Student: How can a binder cover exposed hydrophobic strands while also satisfying the acidic helix beside them? That is the problem posed by this target, a DUF4265 domain-containing protein from Chitinophagaceae.

The target sequence is MSNSKIVFTFSDINGDRHIENLWASQNGTCFRIENIPFFTPGIAYGDIVSVKEINGVLHFEQLIEPSGHSTVQMVFREEEDIIPSMKELEQMGCAWEASSSNKLIALNIPYDVQYAMVLNYLENGDEELKWTFREACMNHN

The starting minibinder is MKFRELTKEFFKFIKKDIAKFFKVDEKTAGLILNMFGEDFDEEDLEELVEYYEENSDSSSPNSTVVSFFSFRRRLRRLLRKRR

Co-folded model of the target and the binder:
């Protein structure tokens, strides 16, 4: 809670740059990511990263040590499907965060959860048009 | 250069259909679209535009978005094979 914020930059499909702030706790000279990214690719909860401080603001510099977790970013068609679906994913071992819009969901798949089982569930919901998703950070084998 | 301009127009068009499908404003639809577009190279984008034009019914926002998500599903599977 008294952690630092780190600025991450990502590009959109048109090449325009955007930012996302992620919470992190200090880990020596590096930082551990403490929330699940909604937009940033290639980063997962628990990752160890380095930063560059510019005018008192911490900016992401480099991934130092991956946590082994994977990140999936989801958009739901209907808000009423969110809670039941997230309960299913929690039963599989996943964690999640909701955005302020309530339709954007950030999903964490811990390293010790069977990725194929989660992926099968995600693909089924996508085929039923309940959501679409992106495999933003794939650390599982 | 002309391919780049057509790509920008295509994504502007899809954004409006995404907004209608998810019942969100165009700003939010733009964020949704941006989540899914960054892995494309130029060849992928050209294929996407052709696929969309061949498989879309421009008179039906639901059909347009369903075609887009079907293509997204194909692309997602293709990207897994590249890994």
């Amino acid at each position: 809670m008294s952690n630092s914020k780190i600025v991450f930059t990502f590009s959109d499909i048109n090449g325009d740059r955007h930012i996302e702030n992620l919470w992190a706790s200090q880990n020596g000279t590096c930082f551990r990511i403490e929330n699940i990214p909604f937009f940033t690719p290639g980063i997962a909860y628990g990752d160890i990263v380095s930063v560059k401080e510019i005018n008192g603001v911490l900016h992401f510099e480099q991934l130092i040590e991956p946590s082994g977790h994977s990140t999936v970013q989801m958009v739901f068609r209907e808000e009423e499907d969110i809670i039941p679906s997230m309960k299913e994913l929690e039963q599989m071992g996943c964690a999640w965060e909701a955005s302020s819009s309530n339709k954007l969901i950030a999903l964490n798949i811990p390293y010790d959860v069977q990725y194929a089982m989660v992926l099968n569930y995600l693909e089924n919901g996508d085929e039923e048009l309940k959501w679409t998703f992106r495999e933003a950070c794939m650390n599982h084998n | 250069m002309k391919f780049r301009e057509l790509t920008k127009e295509f994504f502007k068009f899809i954004k409006k259909d995404i907004a209608k499908f998810f019942k969100v404003d165009e700003k939010t639809a733009g964020l949704i679209l941006n989540m899914f577009g960054e892995d494309f190279d130029e060849e992928d984008l050209e294929e996407l535009v052709e696929y969309y034009e061949e498989n879309s019914d421009s008179s039906s926002p639901n059909s347009t978005v369903v075609s887009f998500f079907s293509f997204r599903r194909r692309l997602r599977r293709l990207l897994r094979k590249r890994r």

Tutor: Initially, binder Phe22, Ile32 and Met35 gather around target Val75, while arginines on the binder's fourth helix meet target Glu123, Asp126, Glu127 and Glu135. All structures and binding effects here come from a model's predictions, not from measurement.

Student: What does the replacement F21Y do?

Tutor: The modelled interface improves, making this candidate the baseline. Either ring on the first helix rests against target Arg77. The binder's own Arg77 gains a salt bridge to target Glu123, but nothing local explains the benefit.

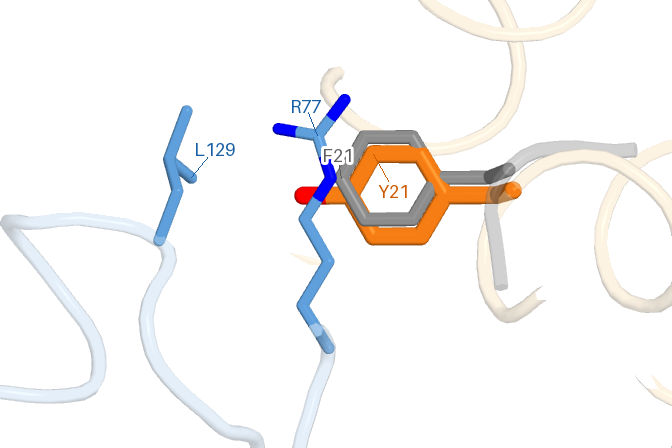
F21Y near target Arg77 and Leu129, with the old side chain gray, the new one orange and target residues blue. The close-ups each come from a single predicted structure, whose polar contacts are dashed; some don't hold up in repeat predictions, and the text doesn't count them.

Student: And N34G with N62T?

Tutor: They are predicted to be harmless, without advancing the baseline. In the second helix, Gly34 gives up packing against target Asp12 and a hydrogen bond to target Ile13. Position 62 loses only a glancing contact, so these interactions seem dispensable.

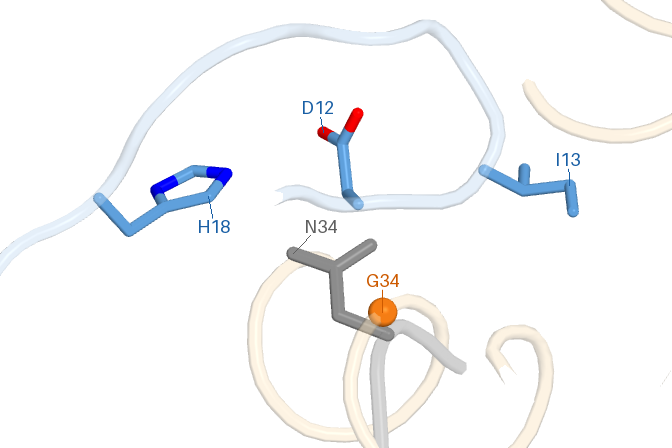
N34G beside target Asp12, Ile13 and His18.

Student: What about F11W and T28L?

Tutor: The calculation is indifferent, so neither is kept. On the first helix, tryptophan covers target Ile13 as phenylalanine does, while binder Leu28 merely grazes target Phe39 and Ser101. Extra bulk apparently adds little.

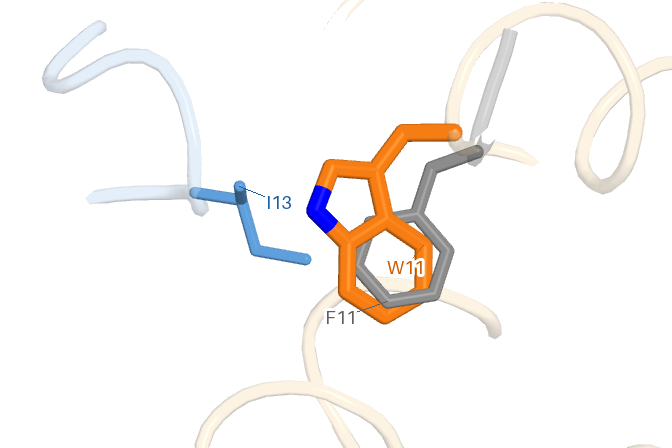
F11W beside target Ile13.

Student: How do E38N and F69Y fare?

Tutor: They are strongly disfavored by the calculation. In the baseline, binder Glu38 skims the target and Phe69 lies against target Thr132. This candidate cannot be placed reliably, so contacts cannot identify the culprit.

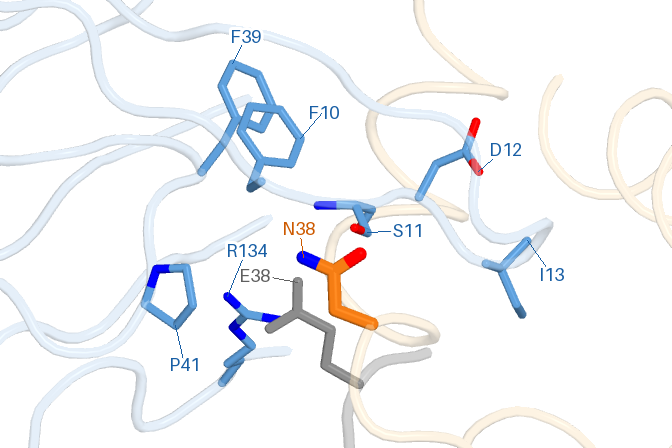
E38N with target Phe10, Pro41 and Arg134 among its neighbors.

Student: Suppose we combine E5L and F11R?

Tutor: The modelled interface deteriorates. Binder Arg11 still contacts target Ile13 and adds a hydrogen bond to target Asn14, while loop position 5 has no lasting contact either way. The contacts leave this decline unexplained.

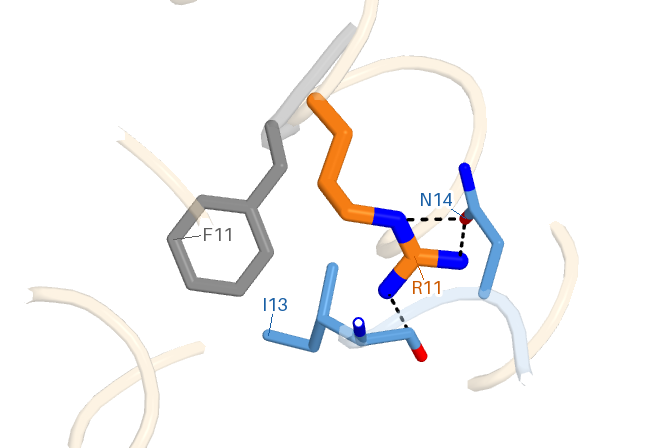
F11R near target Ile13 and Asn14.

Student: What happens with N62S and R77D?

Tutor: That pair is computed to be unfavorable. Binder Arg77 forms salt bridges with target Glu123 and Glu127; aspartate loses both and puts negative charge near Glu123. Repulsion is a plausible cause, although position 62 also loses a faint contact.

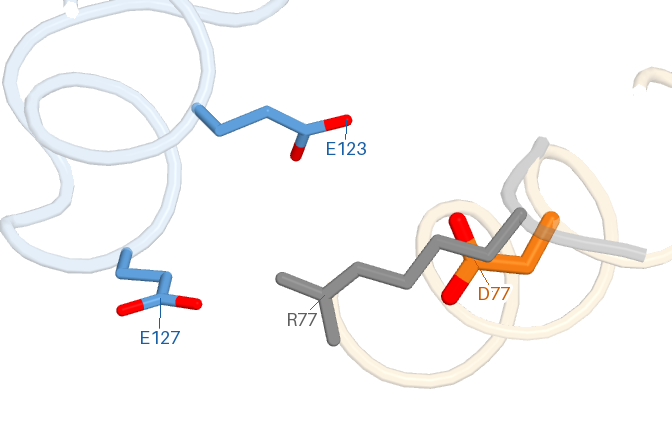
R77D facing target Glu123 and Glu127.

Student: And L31F with R76K?

Tutor: They are predicted to be harmful. Binder Phe31 reaches target Phe10 as well as Phe39, but Lys76 lacks arginine's salt bridges to target Glu123 and Asp126, instead hydrogen-bonding to the backbone of target Phe133. Arginine's broad, forked tip may suit two acids better.

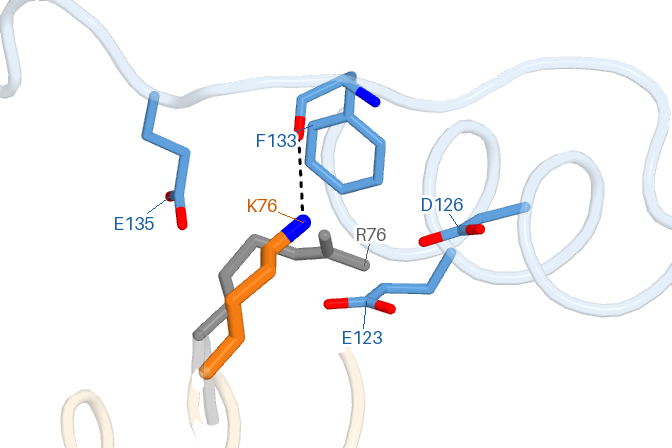
R76K among target Glu123, Asp126, Phe133 and Glu135.

Student: What does E38K do alone?

Tutor: The modelled interface holds level, and the baseline stays. Binder Lys38 settles against target Phe10 and Pro41, where glutamate makes little contact, while fourth-helix contacts are both gained and lost. Position 38 apparently need not be acidic.

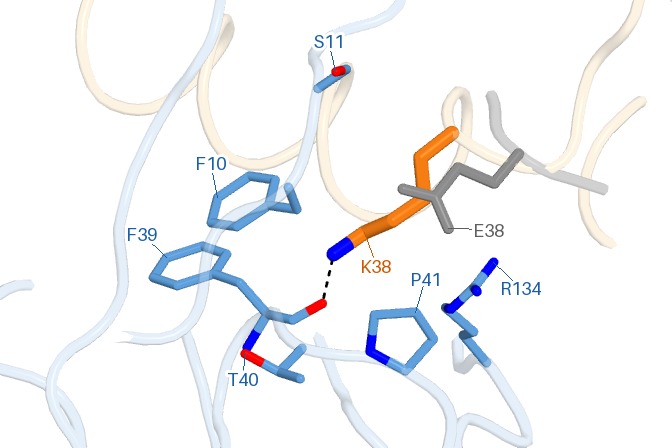
E38K near target Phe10, Pro41 and Arg134.

Student: How about V66N and R77H?

Tutor: The calculation disfavors them. On the fourth helix, polar Asn66 loosens valine's packing against target Leu129, and the shorter, mostly neutral His77 loses both salt bridges. Either loss could matter.

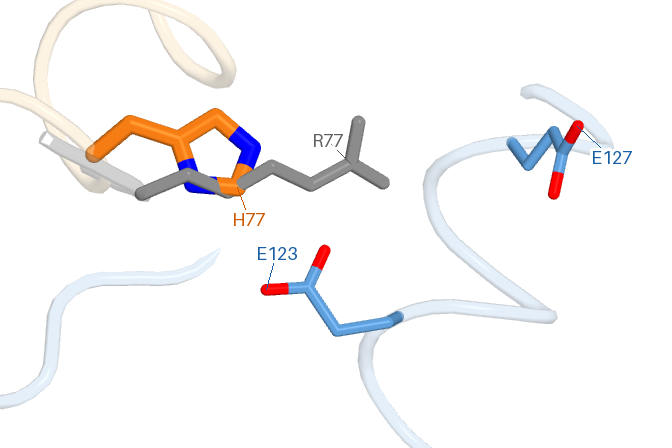
R77H opposite target Glu123 and Glu127.

Student: What comes of K8P with F11K?

Tutor: This candidate is computed to be highly unfavorable, with no dependable bound arrangement. Baseline Lys8 only brushes target Asn14, while Phe11 covers target Ile13. Proline may disrupt the first helix, though this pairing cannot establish that.

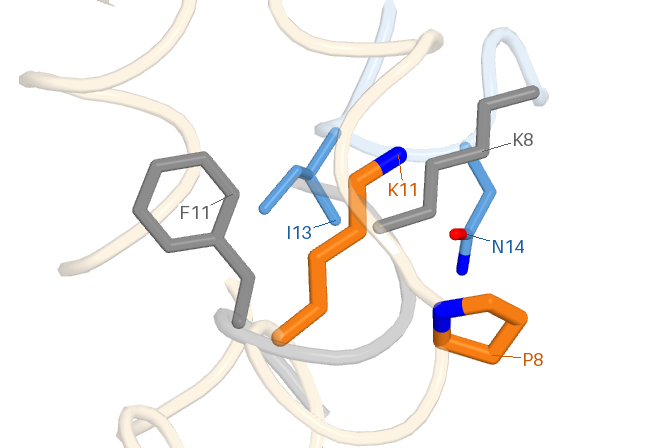
F11K and K8P near target Ile13 and Asn14.

Student: And F11K with G37V?

Tutor: These are predicted to be helpful, and both enter the baseline. Binder Lys11 keeps the packing against target Ile13 and hydrogen-bonds to its backbone. Val37, on the second helix, supplies Ile13 with a hydrophobic partner that glycine cannot. Neither earns separate credit, but lysine's acceptance here points toward proline as the previous problem.

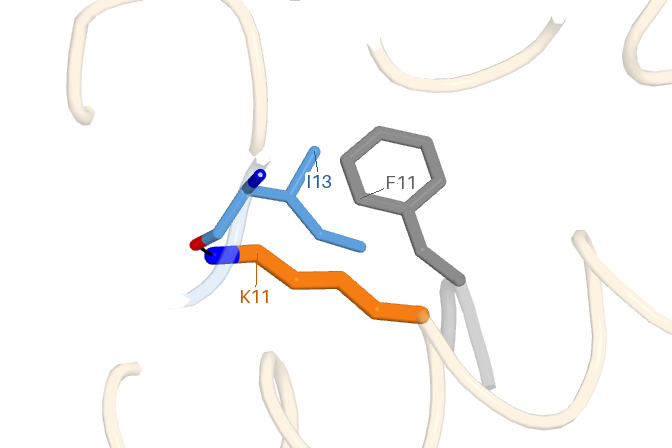
F11K beside target Ile13.

Student: What about N34G paired with F36L?

Tutor: The calculation favors this candidate, which becomes the baseline. Gly34 surrenders hydrogen bonds to target Ser11 and Ile13, and the smaller Leu36 keeps target Thr132 but leaves Phe133 and Arg134. The binder shifts: its Gly30 makes a backbone hydrogen bond with target Ile13, and its Leu31 gains target Phe10 and His18, although its Val37 leaves Ile13. Smaller side chains may permit this reseating.

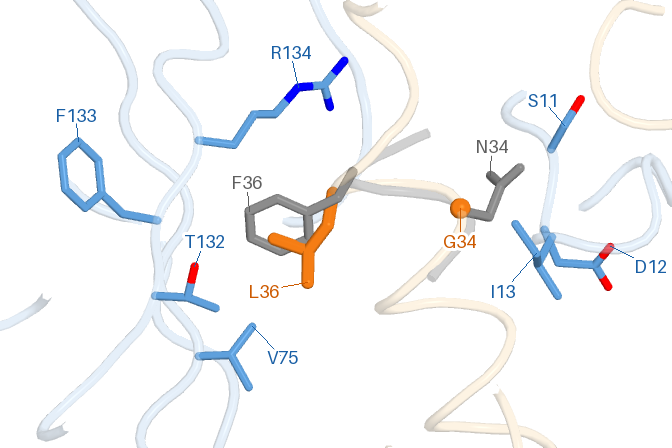
N34G and F36L with target Ser11, Asp12, Ile13, Thr132 and Arg134.

Student: How do L31I and V49L compare?

Tutor: The modelled interface deteriorates sharply. Like leucine, Ile31 touches target Phe10, His18 and Phe39, and third-helix position 49 makes no persistent target contact. Binder Lys23 and Asp39 lose salt bridges to target Glu78 and Arg134, respectively. Altered branching or internal packing might be responsible, but the local contacts do not say.

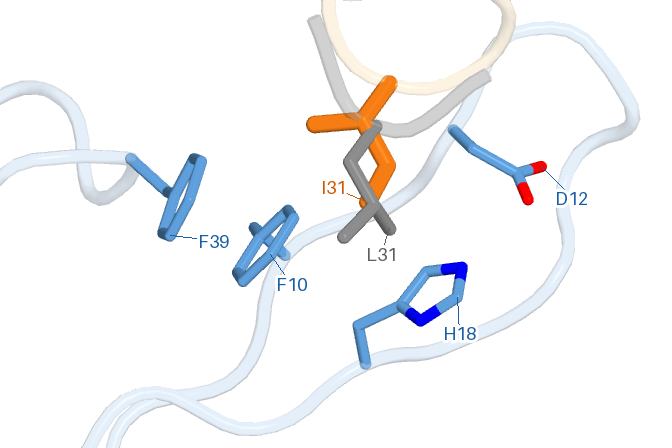
L31I among target Phe10, Asp12, His18 and Phe39.

Student: And D41S with V66L?

Tutor: They are computed to be unfavorable. Leu66 preserves valine's contact with target Leu129, and loop position 41 stays off the interface. The same two salt bridges vanish while other bonds to target Arg134 appear, leaving the cause unclear.

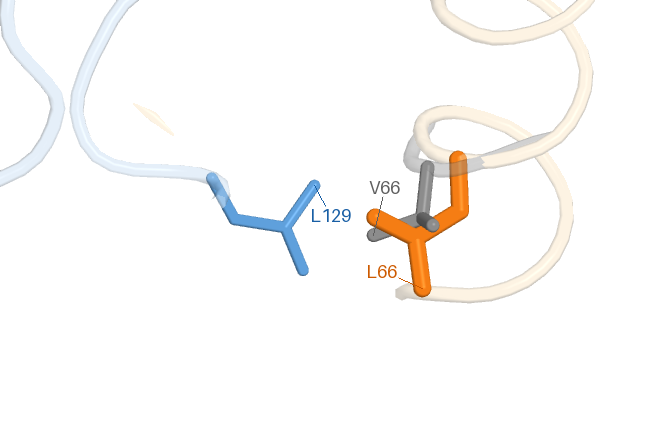
V66L beside target Leu129.

Student: What do V24E and L33F do?

Tutor: They are predicted to be very harmful. Binder loop position 24 trades packing against target Lys103 for hydrogen bonds to target Ser101, and Phe33 loses leucine's contact with target Ile13. The binder moves, separating its Phe22 from target Phe76 and Arg77 and breaking its backbone bond to Lys103. The new polar contacts apparently cannot compensate.

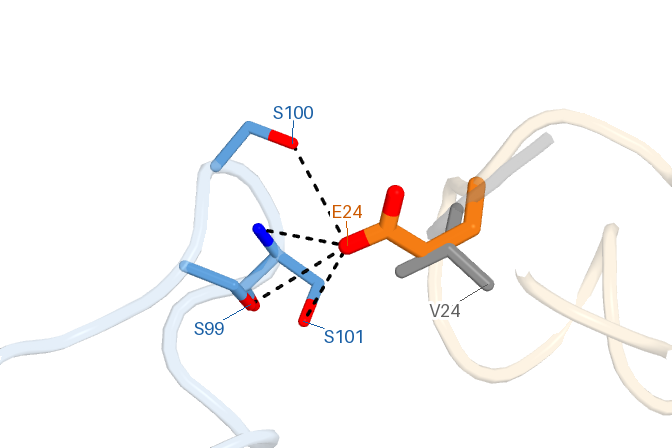
V24E near target Ser99, Ser100 and Ser101, with the old binder overlaid on the new pose.

Student: What about F3L alone?

Tutor: It is heavily disfavored by the calculation. Phe3, in the binder's opening loop, lies across target Ser11, Ile13 and Gly15, whereas leucine finds no stable contact. The ring's reach and flat face probably matter.

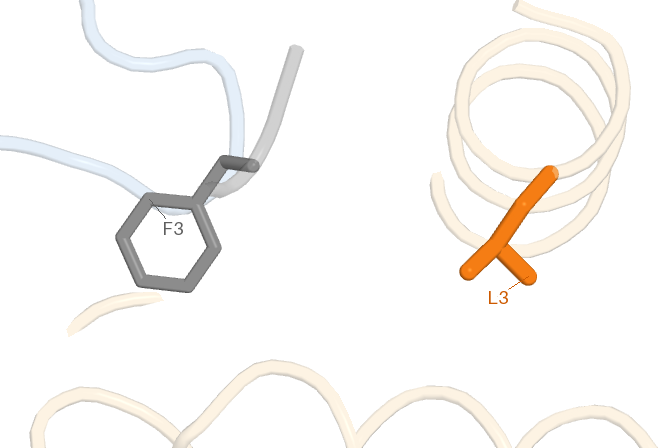
F3L with the old binder overlaid on the new pose and no target residue close enough to draw.

Student: And L31M with R77N?

Tutor: The modelled interface deteriorates greatly. Met31 retains leucine's three partners, but neutral Asn77 loses the salt bridges to target Glu123 and Glu127. This fits a need for arginine there, though methionine may contribute.

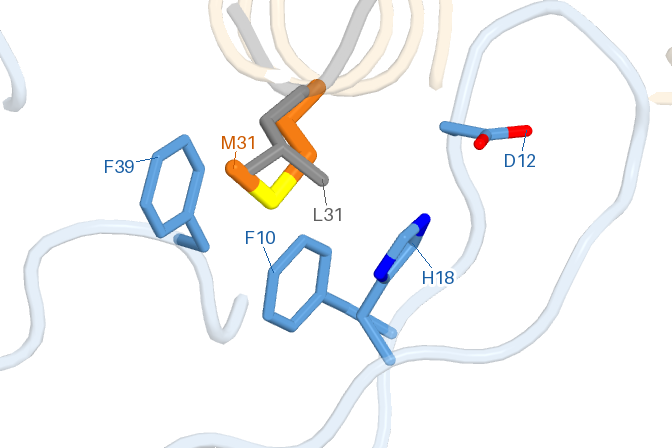
L31M among target Phe10, Asp12, His18 and Phe39.

Student: Which candidate comes out best overall?

Tutor: The one carrying F21Y, F11K, G37V, N34G and F36L. It is computed to be far more favorable than the start, with a confidently predicted interface.

Its sequence is MKFRELTKEFKKFIKKDIAKYFKVDEKTAGLILGMLVEDFDEEDLEELVEYYEENSDSSSPNSTVVSFFSFRRRLRRLLRKRR

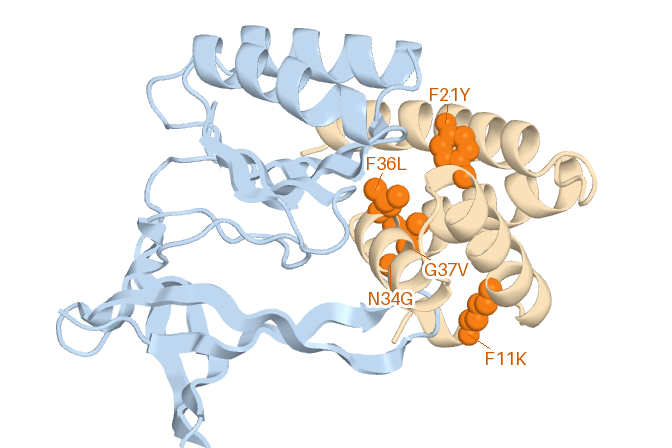
The final complex, with the target pale blue, the binder pale orange and side chains that differ from the start as orange spheres.

Student: So what does this target want from a binder?

Tutor: The predictions favor hydrophobic coverage beside a row of arginines. Binder Phe3 and Leu33 cover target Ile13, Leu31 and Met35 meet target Phe39, and Phe22 and Ile32 cover target Val75. Binder Arg73, Arg76, Arg77 and Arg80 pair with the target's acids. Single replacements support the binder's Phe3 and Tyr21, whereas Lys11 with Val37, and the compact Gly34 with Leu36, are supported only as pairs.

The calculation argues against losing the ring at binder position 3. Less directly, because those replacements come paired, it disfavors proline in the first helix, exchanging binder Arg76 or Arg77 for shorter or acidic side chains, and disturbing the packing of binder Val24 and Leu33.